# A minibinder against a Mucilaginibacter DNA-binding protein

The starting design, a 68-residue helical minibinder, laid its second helix across a DNA-binding protein from Mucilaginibacter. The structures and binding outcomes described here were all computed, not measured.

Target sequence: MTPALKAYIDSWLNEAGQDLLSAQRLREIEPMILDNACFHCQQAIEKYLKAFPIYHGLDIERTHNIIFLLSECANFDPVFATIDPLNINAYAVQGCYPDSNLLPEVEEAKAYYQLALQVRFLVTERVVFA

Starting design: SERRRRYRRAYEAFLRSYRLLQEQLPDLTADERIRIGDSLGFHYLRREFGPDGDPREILRRAREEADQ

The two are predicted to dock like this:
């Protein structure tokens, strides 16, 4: 693997990590900003699932469809077919609309955060720079 | 005007988001506070102006309206 490719993959993983931190901290303030936290969960998951095919030599996908990205990752490791994506795609580009139908409950937001942690673990465990 | 008041309210909510983070999460680094605060600010501005707006242009307009 070239240093340039490694740096490119690292930038995706780093950006995903920043989204995950945002998701965590947005659930720790009063009042909690749960719709924005879920948006950052979607962003983190998307970036992790894009980094994995790139690590395996594919070009970046121009999508925010988590279900599609999971199927792409499953071609390299079937564990990604076992992940339940919940309704995470509803939060892609979320936060741009004055729309109350995307006001998640606390337990729903926790579930999306746990999903993002699961995806982080699976991707970072498998993306190894030797 | 009503438009000017709307922009001012959006901008002030954005600034309140920064203060909220500084007050409640003082352990954030400066970079983390900027990133999360920007996300909150853009989140509120986009809810006010919709999905088609350029976030930088929305913020610029909100700051101009708030200064008037």
């Amino acid at each position: 693997m070239t240093p340039a490719l490694k740096a490119y993959i690292d930038s995706w993983l780093n950006e995903a990590g920043q989204d995950l931190l945002s998701a965590q901290r947005l659930r720790e303030i009063e009042p909690m900003i749960l719709d924005n936290a879920c948006f950052h969960c979607q962003q983190a998951i998307e970036k992790y699932l894009k980094a994995f095919p790139i690590y395996h030599g594919l070009d970046i996908e121009r999508t925010h469809n988590i279900i599609f990205l999971l199927s792409e990752c499953a071609n390299f490791d079937p564990v990604f077919a076992t992940i339940d994506p919940l309704n995470i795609n509803a939060y892609a580009v979320q936060g741009c609309y004055p729309d109350s139908n995307l006001l998640p409950e606390v337990e729903e937001a926790k579930a999306y955060y746990q999903l993002a942690l699961q995806v982080r673990f699976l991707v970072t465990e498998r993306v190894v720079f030797a | 005007s009503e438009r000017r008041r709307r922009y001012r309210r959006a901008y002030e909510a954005f600034l309140r988001s920064y203060r909220l983070l500084q007050e409640q999460l003082p352990d954030l680094t400066a970079d983390e506070r900027i990133r999360i605060g920007d996300s909150l600010g853009f989140h509120y501005l986009r809810r006010e102006f919709g999905p088609d707006g350029d976030p930088r242009e929305i913020l610029r307009r909100a700051r101009e309206e708030a200064d008037q």

Binder L20, Q24 and L25, in helix 1 and the following loop, gathered around target I29. Along helix 2, binder I36 and L40 shared target L26, while binder H43 and R47 engaged target D35. Each variant mutated the parent, the best design so far, and its mutations were kept only if it became the new parent.

## The face of helix 2

With E32D, R35E, L40F and R46W in place, predicted binding was far weaker than for the parent. Binder R35 had hydrogen-bonded to target Q18, and binder L40 and R46 had touched target L26 and C96, respectively. No reliable pose emerged, perhaps because two bulky rings crowded the interface.

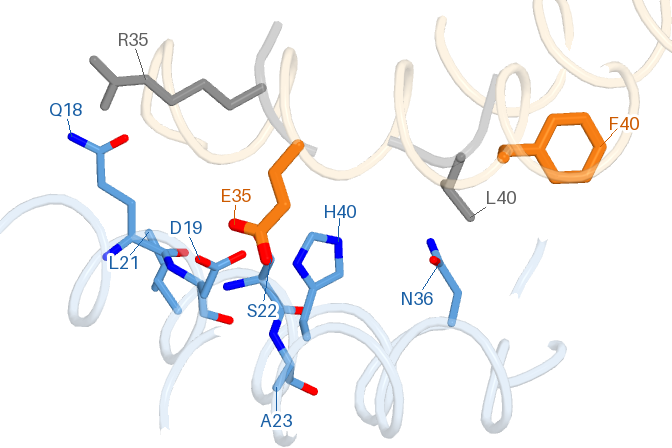
L40F and R35E are overlaid on the parent's pose near target Q18, S22 and N36, with old side chains gray, new ones orange and target residues blue. Here and below, any dashes link polar atoms that lie close in one sampled model; the text goes by what most predictions agree on, which may be fewer bonds.

Swapping in I36L, F42E, H43Y and R46V gave a stronger predicted binder, which became the parent. Binder Y43 kept histidine's hydrogen bond to target D35 and additionally reached target F39 and C96. Binder V46 added target F39 and V93 to arginine's C96 contact, while L36 kept isoleucine's partners. Binder E42 also met target F39, though close to the like-charged target D19. Better coverage of this nonpolar patch plausibly drove the shared gain.

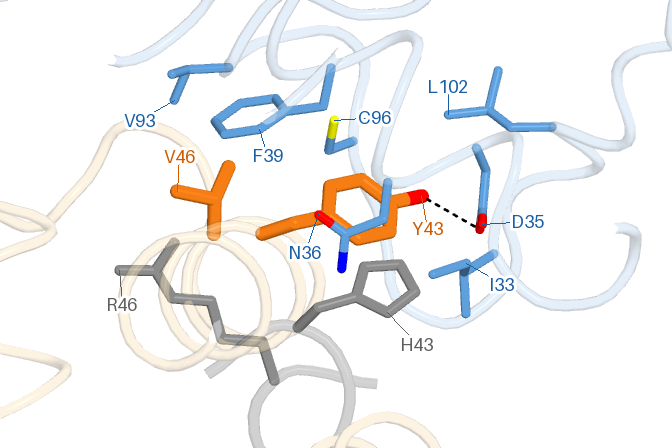
H43Y and R46V are shown with target D35, F39, V93 and C96.

R5E, A30P, G37A and Y43H together were a large loss for predicted binding. The restored histidine still bonded to target D35 but gave up target F39 and C96. The other positions made no lasting target contact, although the proline could have disturbed helix 2.

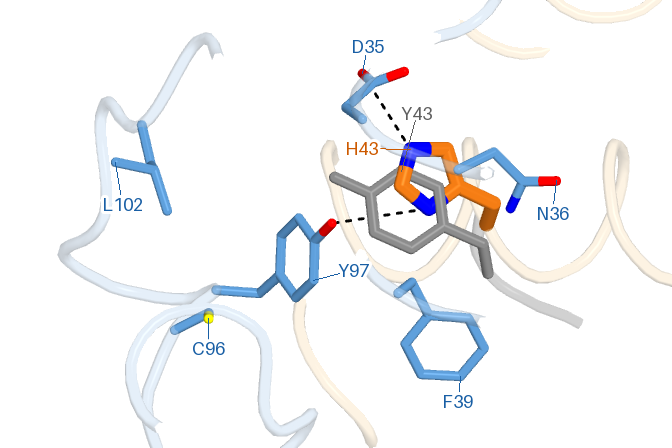
Y43H is shown with target D35, N36, F39 and C96.

With S17V, S39A, Y44M and R56D, the model predicted much weaker binding and found no dependable pose. Binder S39 had hydrogen-bonded to target S22, which an alanine side chain cannot do. The other three positions had made little or no contact, so the missing hydroxyl was one suspect.

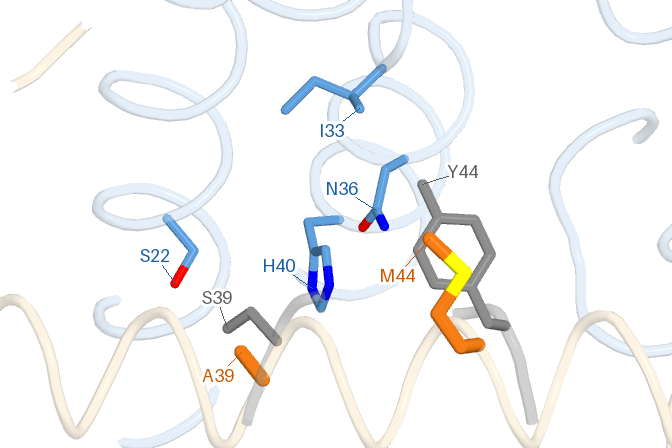
S39A and Y44M are overlaid on the parent's pose near target S22, I33, N36 and H40.

## The flanks of the contact surface

Introducing L21F and E48N left a weaker predicted binder. Binder F21 added target L26 to leucine's I29 contact, but binder L36 lost target L26 and binder L25 lost target R25, suggesting that the ring displaced its neighbours. Binder N48 only grazed target P98, where glutamate had rested.

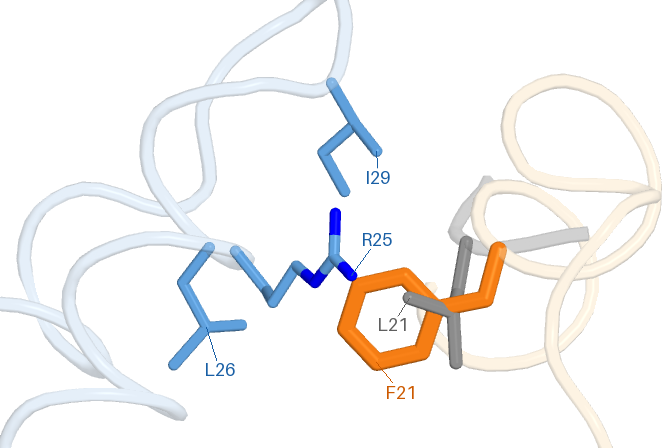
L21F is shown with target R25, L26 and I29.

The combination Y43Q, Y44A, E48D and R61Y cost predicted affinity. Binder Q43 preserved the hydrogen bond to target D35 but lost tyrosine's contacts with target F39 and C96. The other new residues had no stable partners, and the pose shifted. As with histidine, that hydrogen bond apparently did not suffice.

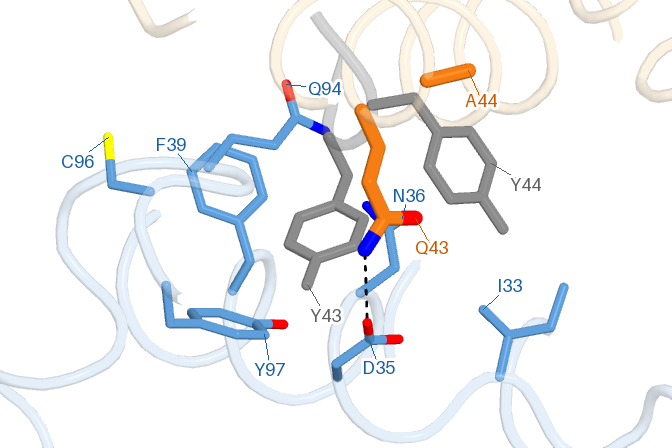
Y43Q and Y44A are shown with target I33, D35, N36, F39 and Q94.

Once L25E, L36H, Y43N and V46Y were in place, predicted binding fell far below the parent's, with no trustworthy pose. Binder L25 and L36 had both leaned on target R25, and binder Y43 and V46 on target F39. Both patches changed at once, so no single mutation could be blamed.

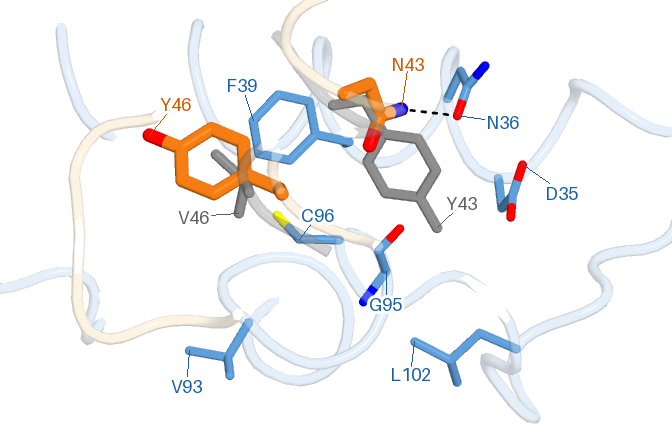
Y43N and V46Y are shown with target D35, F39, V93 and C96.

## The leucine cluster and helix 2

Substituting L21Y, L25Q, E32K and L36H produced a much weaker predicted binder without a settled pose. The three binder leucines had covered target R25, L26 and I29, and each replacement brought polar atoms to that surface. E32K also turned a salt-bridge partner of target R25 into a like charge.

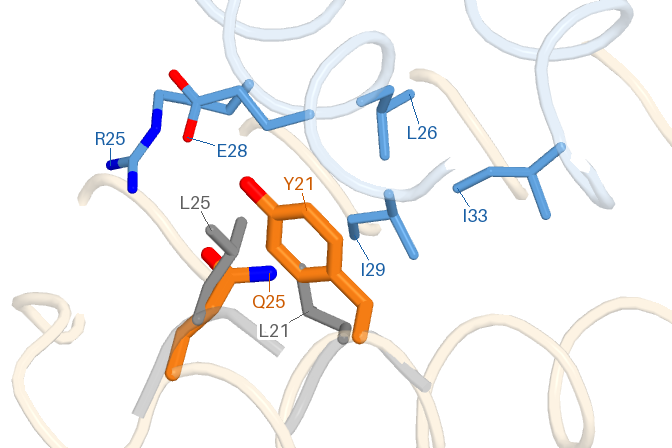
L25Q and L21Y are overlaid on the parent's pose near target R25, L26 and I29.

L25N with R47Y was a heavy loss for modelled binding and left the pose uncertain. Binder L25 had lain against target R25 and I29, and binder R47 had formed a salt bridge with target D35. Asparagine offers less nonpolar surface and tyrosine no positive charge, so either could have mattered.

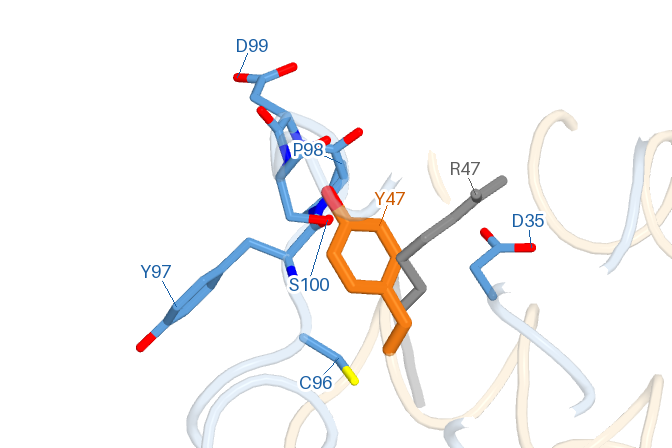
R47Y is overlaid on the parent's pose near target D35, Y97 and P98.

With L25F, L36I, S39P and Y43L, binding was predicted to be weaker, in a different pose. Binder F25 and I36 kept the leucines' partners, but P39 lost the hydrogen bond to target S22. Binder L43, unable to donate a side-chain hydrogen bond to target D35, made no lasting contact.

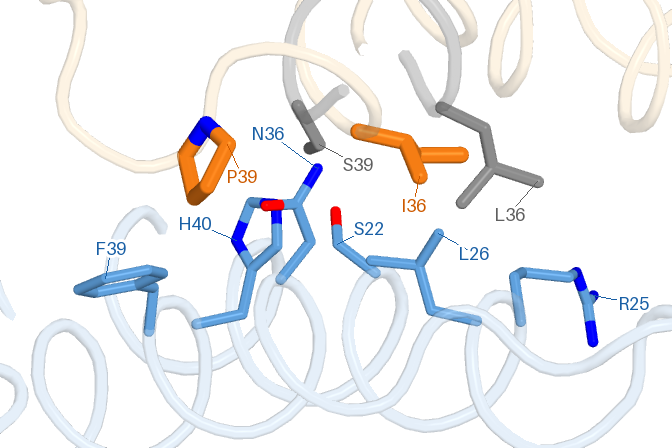
L36I and S39P are shown with target S22, R25, L26 and H40.

Exchanging two leucines through L21K and L40Y made a far weaker predicted binder, with no credible pose. They had touched target I29 and L26, respectively. A charge and a large polar ring probably suited these aliphatic partners poorly.

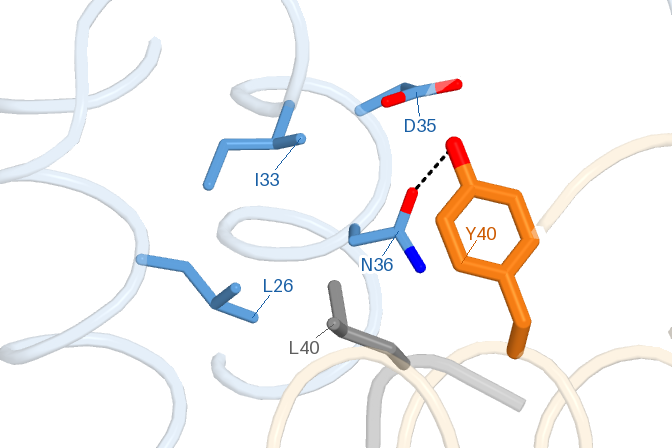
L40Y is shown with target L26, I33, D35 and N36.

## The rim of the interface

Q24K with G41M was a gain for predicted binding, and this variant became the parent. Binder K24 retained glutamine's contact with target I29 and added a salt bridge to target E30. Binder M41 made no stable target contact, yet binder R47 gained hydrogen bonds to the backbone of target Y97, P98 and S100. The new charge pair offered one explanation, but neither mutation was tested alone.

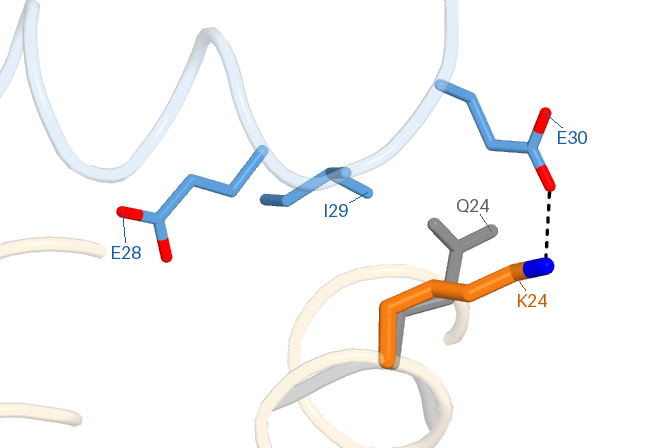
Q24K is shown with target E28, I29 and E30.

With L25N and D27K, expected binding was much weaker than the parent's. Binder N25 hydrogen-bonded to the backbone of target E30 but gave up leucine's contact with target R25, while K27 found no partner. Binder K24 and L40 also lost target I29 and L26, respectively, suggesting that the new bond did not repay the disturbed packing.

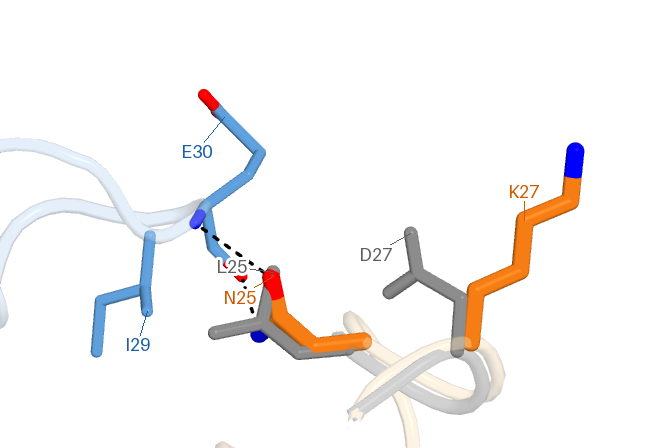
L25N and D27K are shown near target I29 and E30, with the parent overlaid on the new pose.

Swapping in L40V and E48K yielded a far weaker predicted binder. The shorter binder V40 only brushed target L26, which leucine had packed against. Binder K48 gained a salt bridge to target D35, but binder R47 lost its bond to the backbone of target P98, perhaps through competition between the two positive side chains.

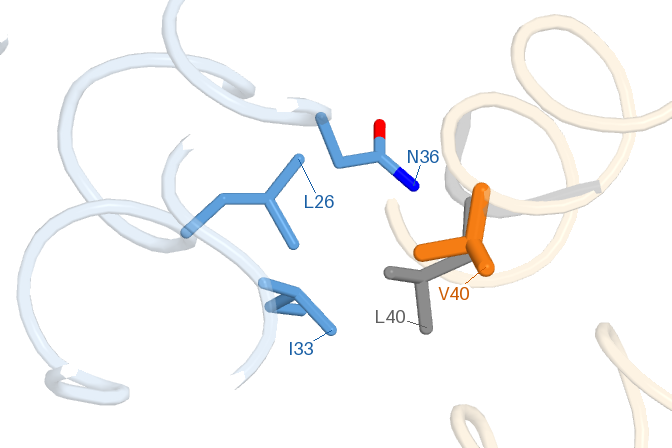
L40V is shown with target L26, I33 and N36.

K24R, L28I, R35L and E48N were jointly about neutral for predicted binding, and the parent stayed. Binder R24 kept the salt bridge to target E30 and added a hydrogen bond to the backbone of target I29. Binder L35 gained packing against target Q18 and L21, while I28 and N48 remained marginal. The extra contacts brought no evident benefit.

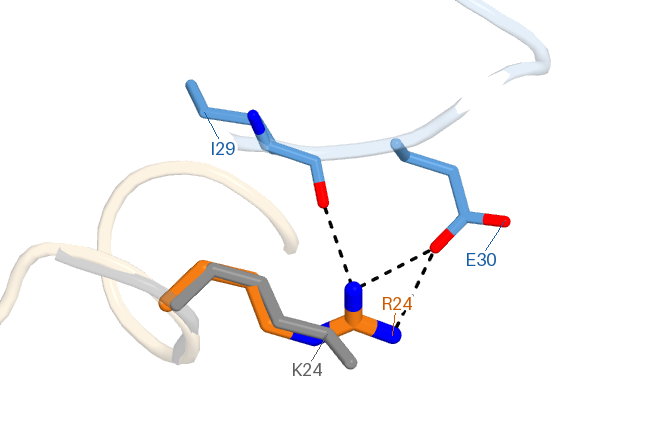
K24R is shown with target I29 and E30.

## Helices 1 and 2 together

With L20K, L25F, L36T and Y43Q in place, computed binding was far weaker and no reliable pose formed. Binder L20 had touched target E30 and M32, L36 had covered target S22 and R25, and Y43 had reached target F39. Lost nonpolar surface at all three positions was a plausible cause.

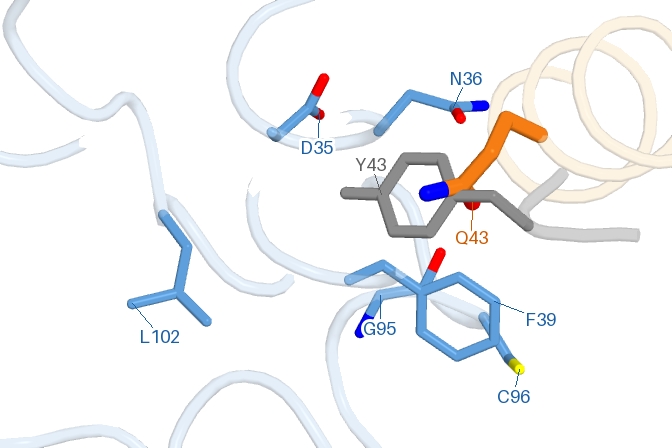
Y43Q is shown with target D35, N36, F39 and C96.

Introducing S17D, L21R, L36I and E42R gave a much weaker predicted binder, again without a dependable pose. Binder S17 had grazed target I33 and binder L21 had met target I29, so charges at these hydrophobic sites may have been costly. Any benefit of removing binder E42's like charge near target D19 was hidden.

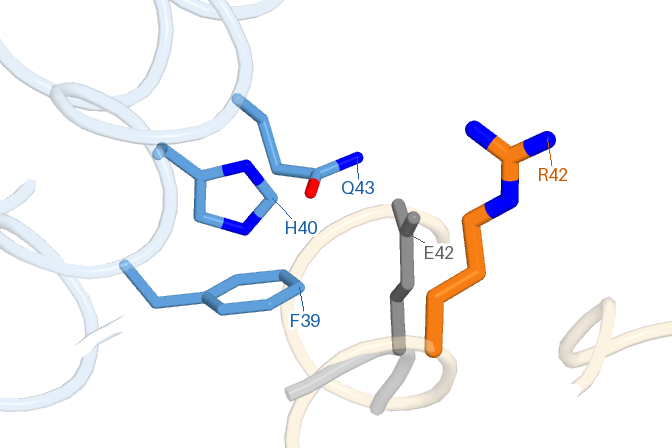
E42R is overlaid on the parent's pose near target F39, H40 and Q43.

## The assembled interface

The best design carried Q24K, I36L, G41M, F42E, H43Y and R46V. It was predicted to bind far better than the starting design, with a confidently modelled interface.

Final design: SERRRRYRRAYEAFLRSYRLLQEKLPDLTADERIRLGDSLMEYYLVREFGPDGDPREILRRAREEADQ

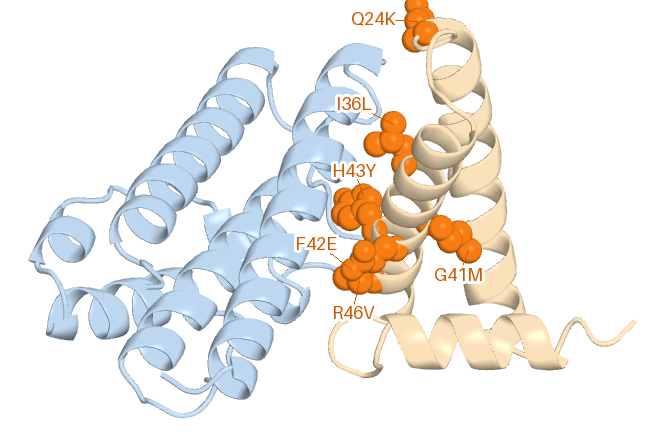
The final complex is shown with the target pale blue, the binder pale orange and side chains that differ from the start as orange spheres.

Because mutations came in groups, the preferences at single positions remain inferences. The predictions favored leucines at binder positions 21, 25, 36 and 40, covering the target surface from S22 to I29, with lysine or arginine at 24 beside target E30. Along helix 2, they favored serine at 39 for target S22, tyrosine at 43 to bond target D35 while covering target F39, and compact valine at 46 against target F39, V93 and C96. Arginine at binder position 47 linked target D35 to the backbone of the neighbouring target loop.

The predictions disfavored variants that put polar, charged or aromatic residues in the leucine cluster, shortened binder L40, replaced binder Y43 or placed proline in helix 2. Added hydrogen bonds and salt bridges did not rescue designs that gave up this packing.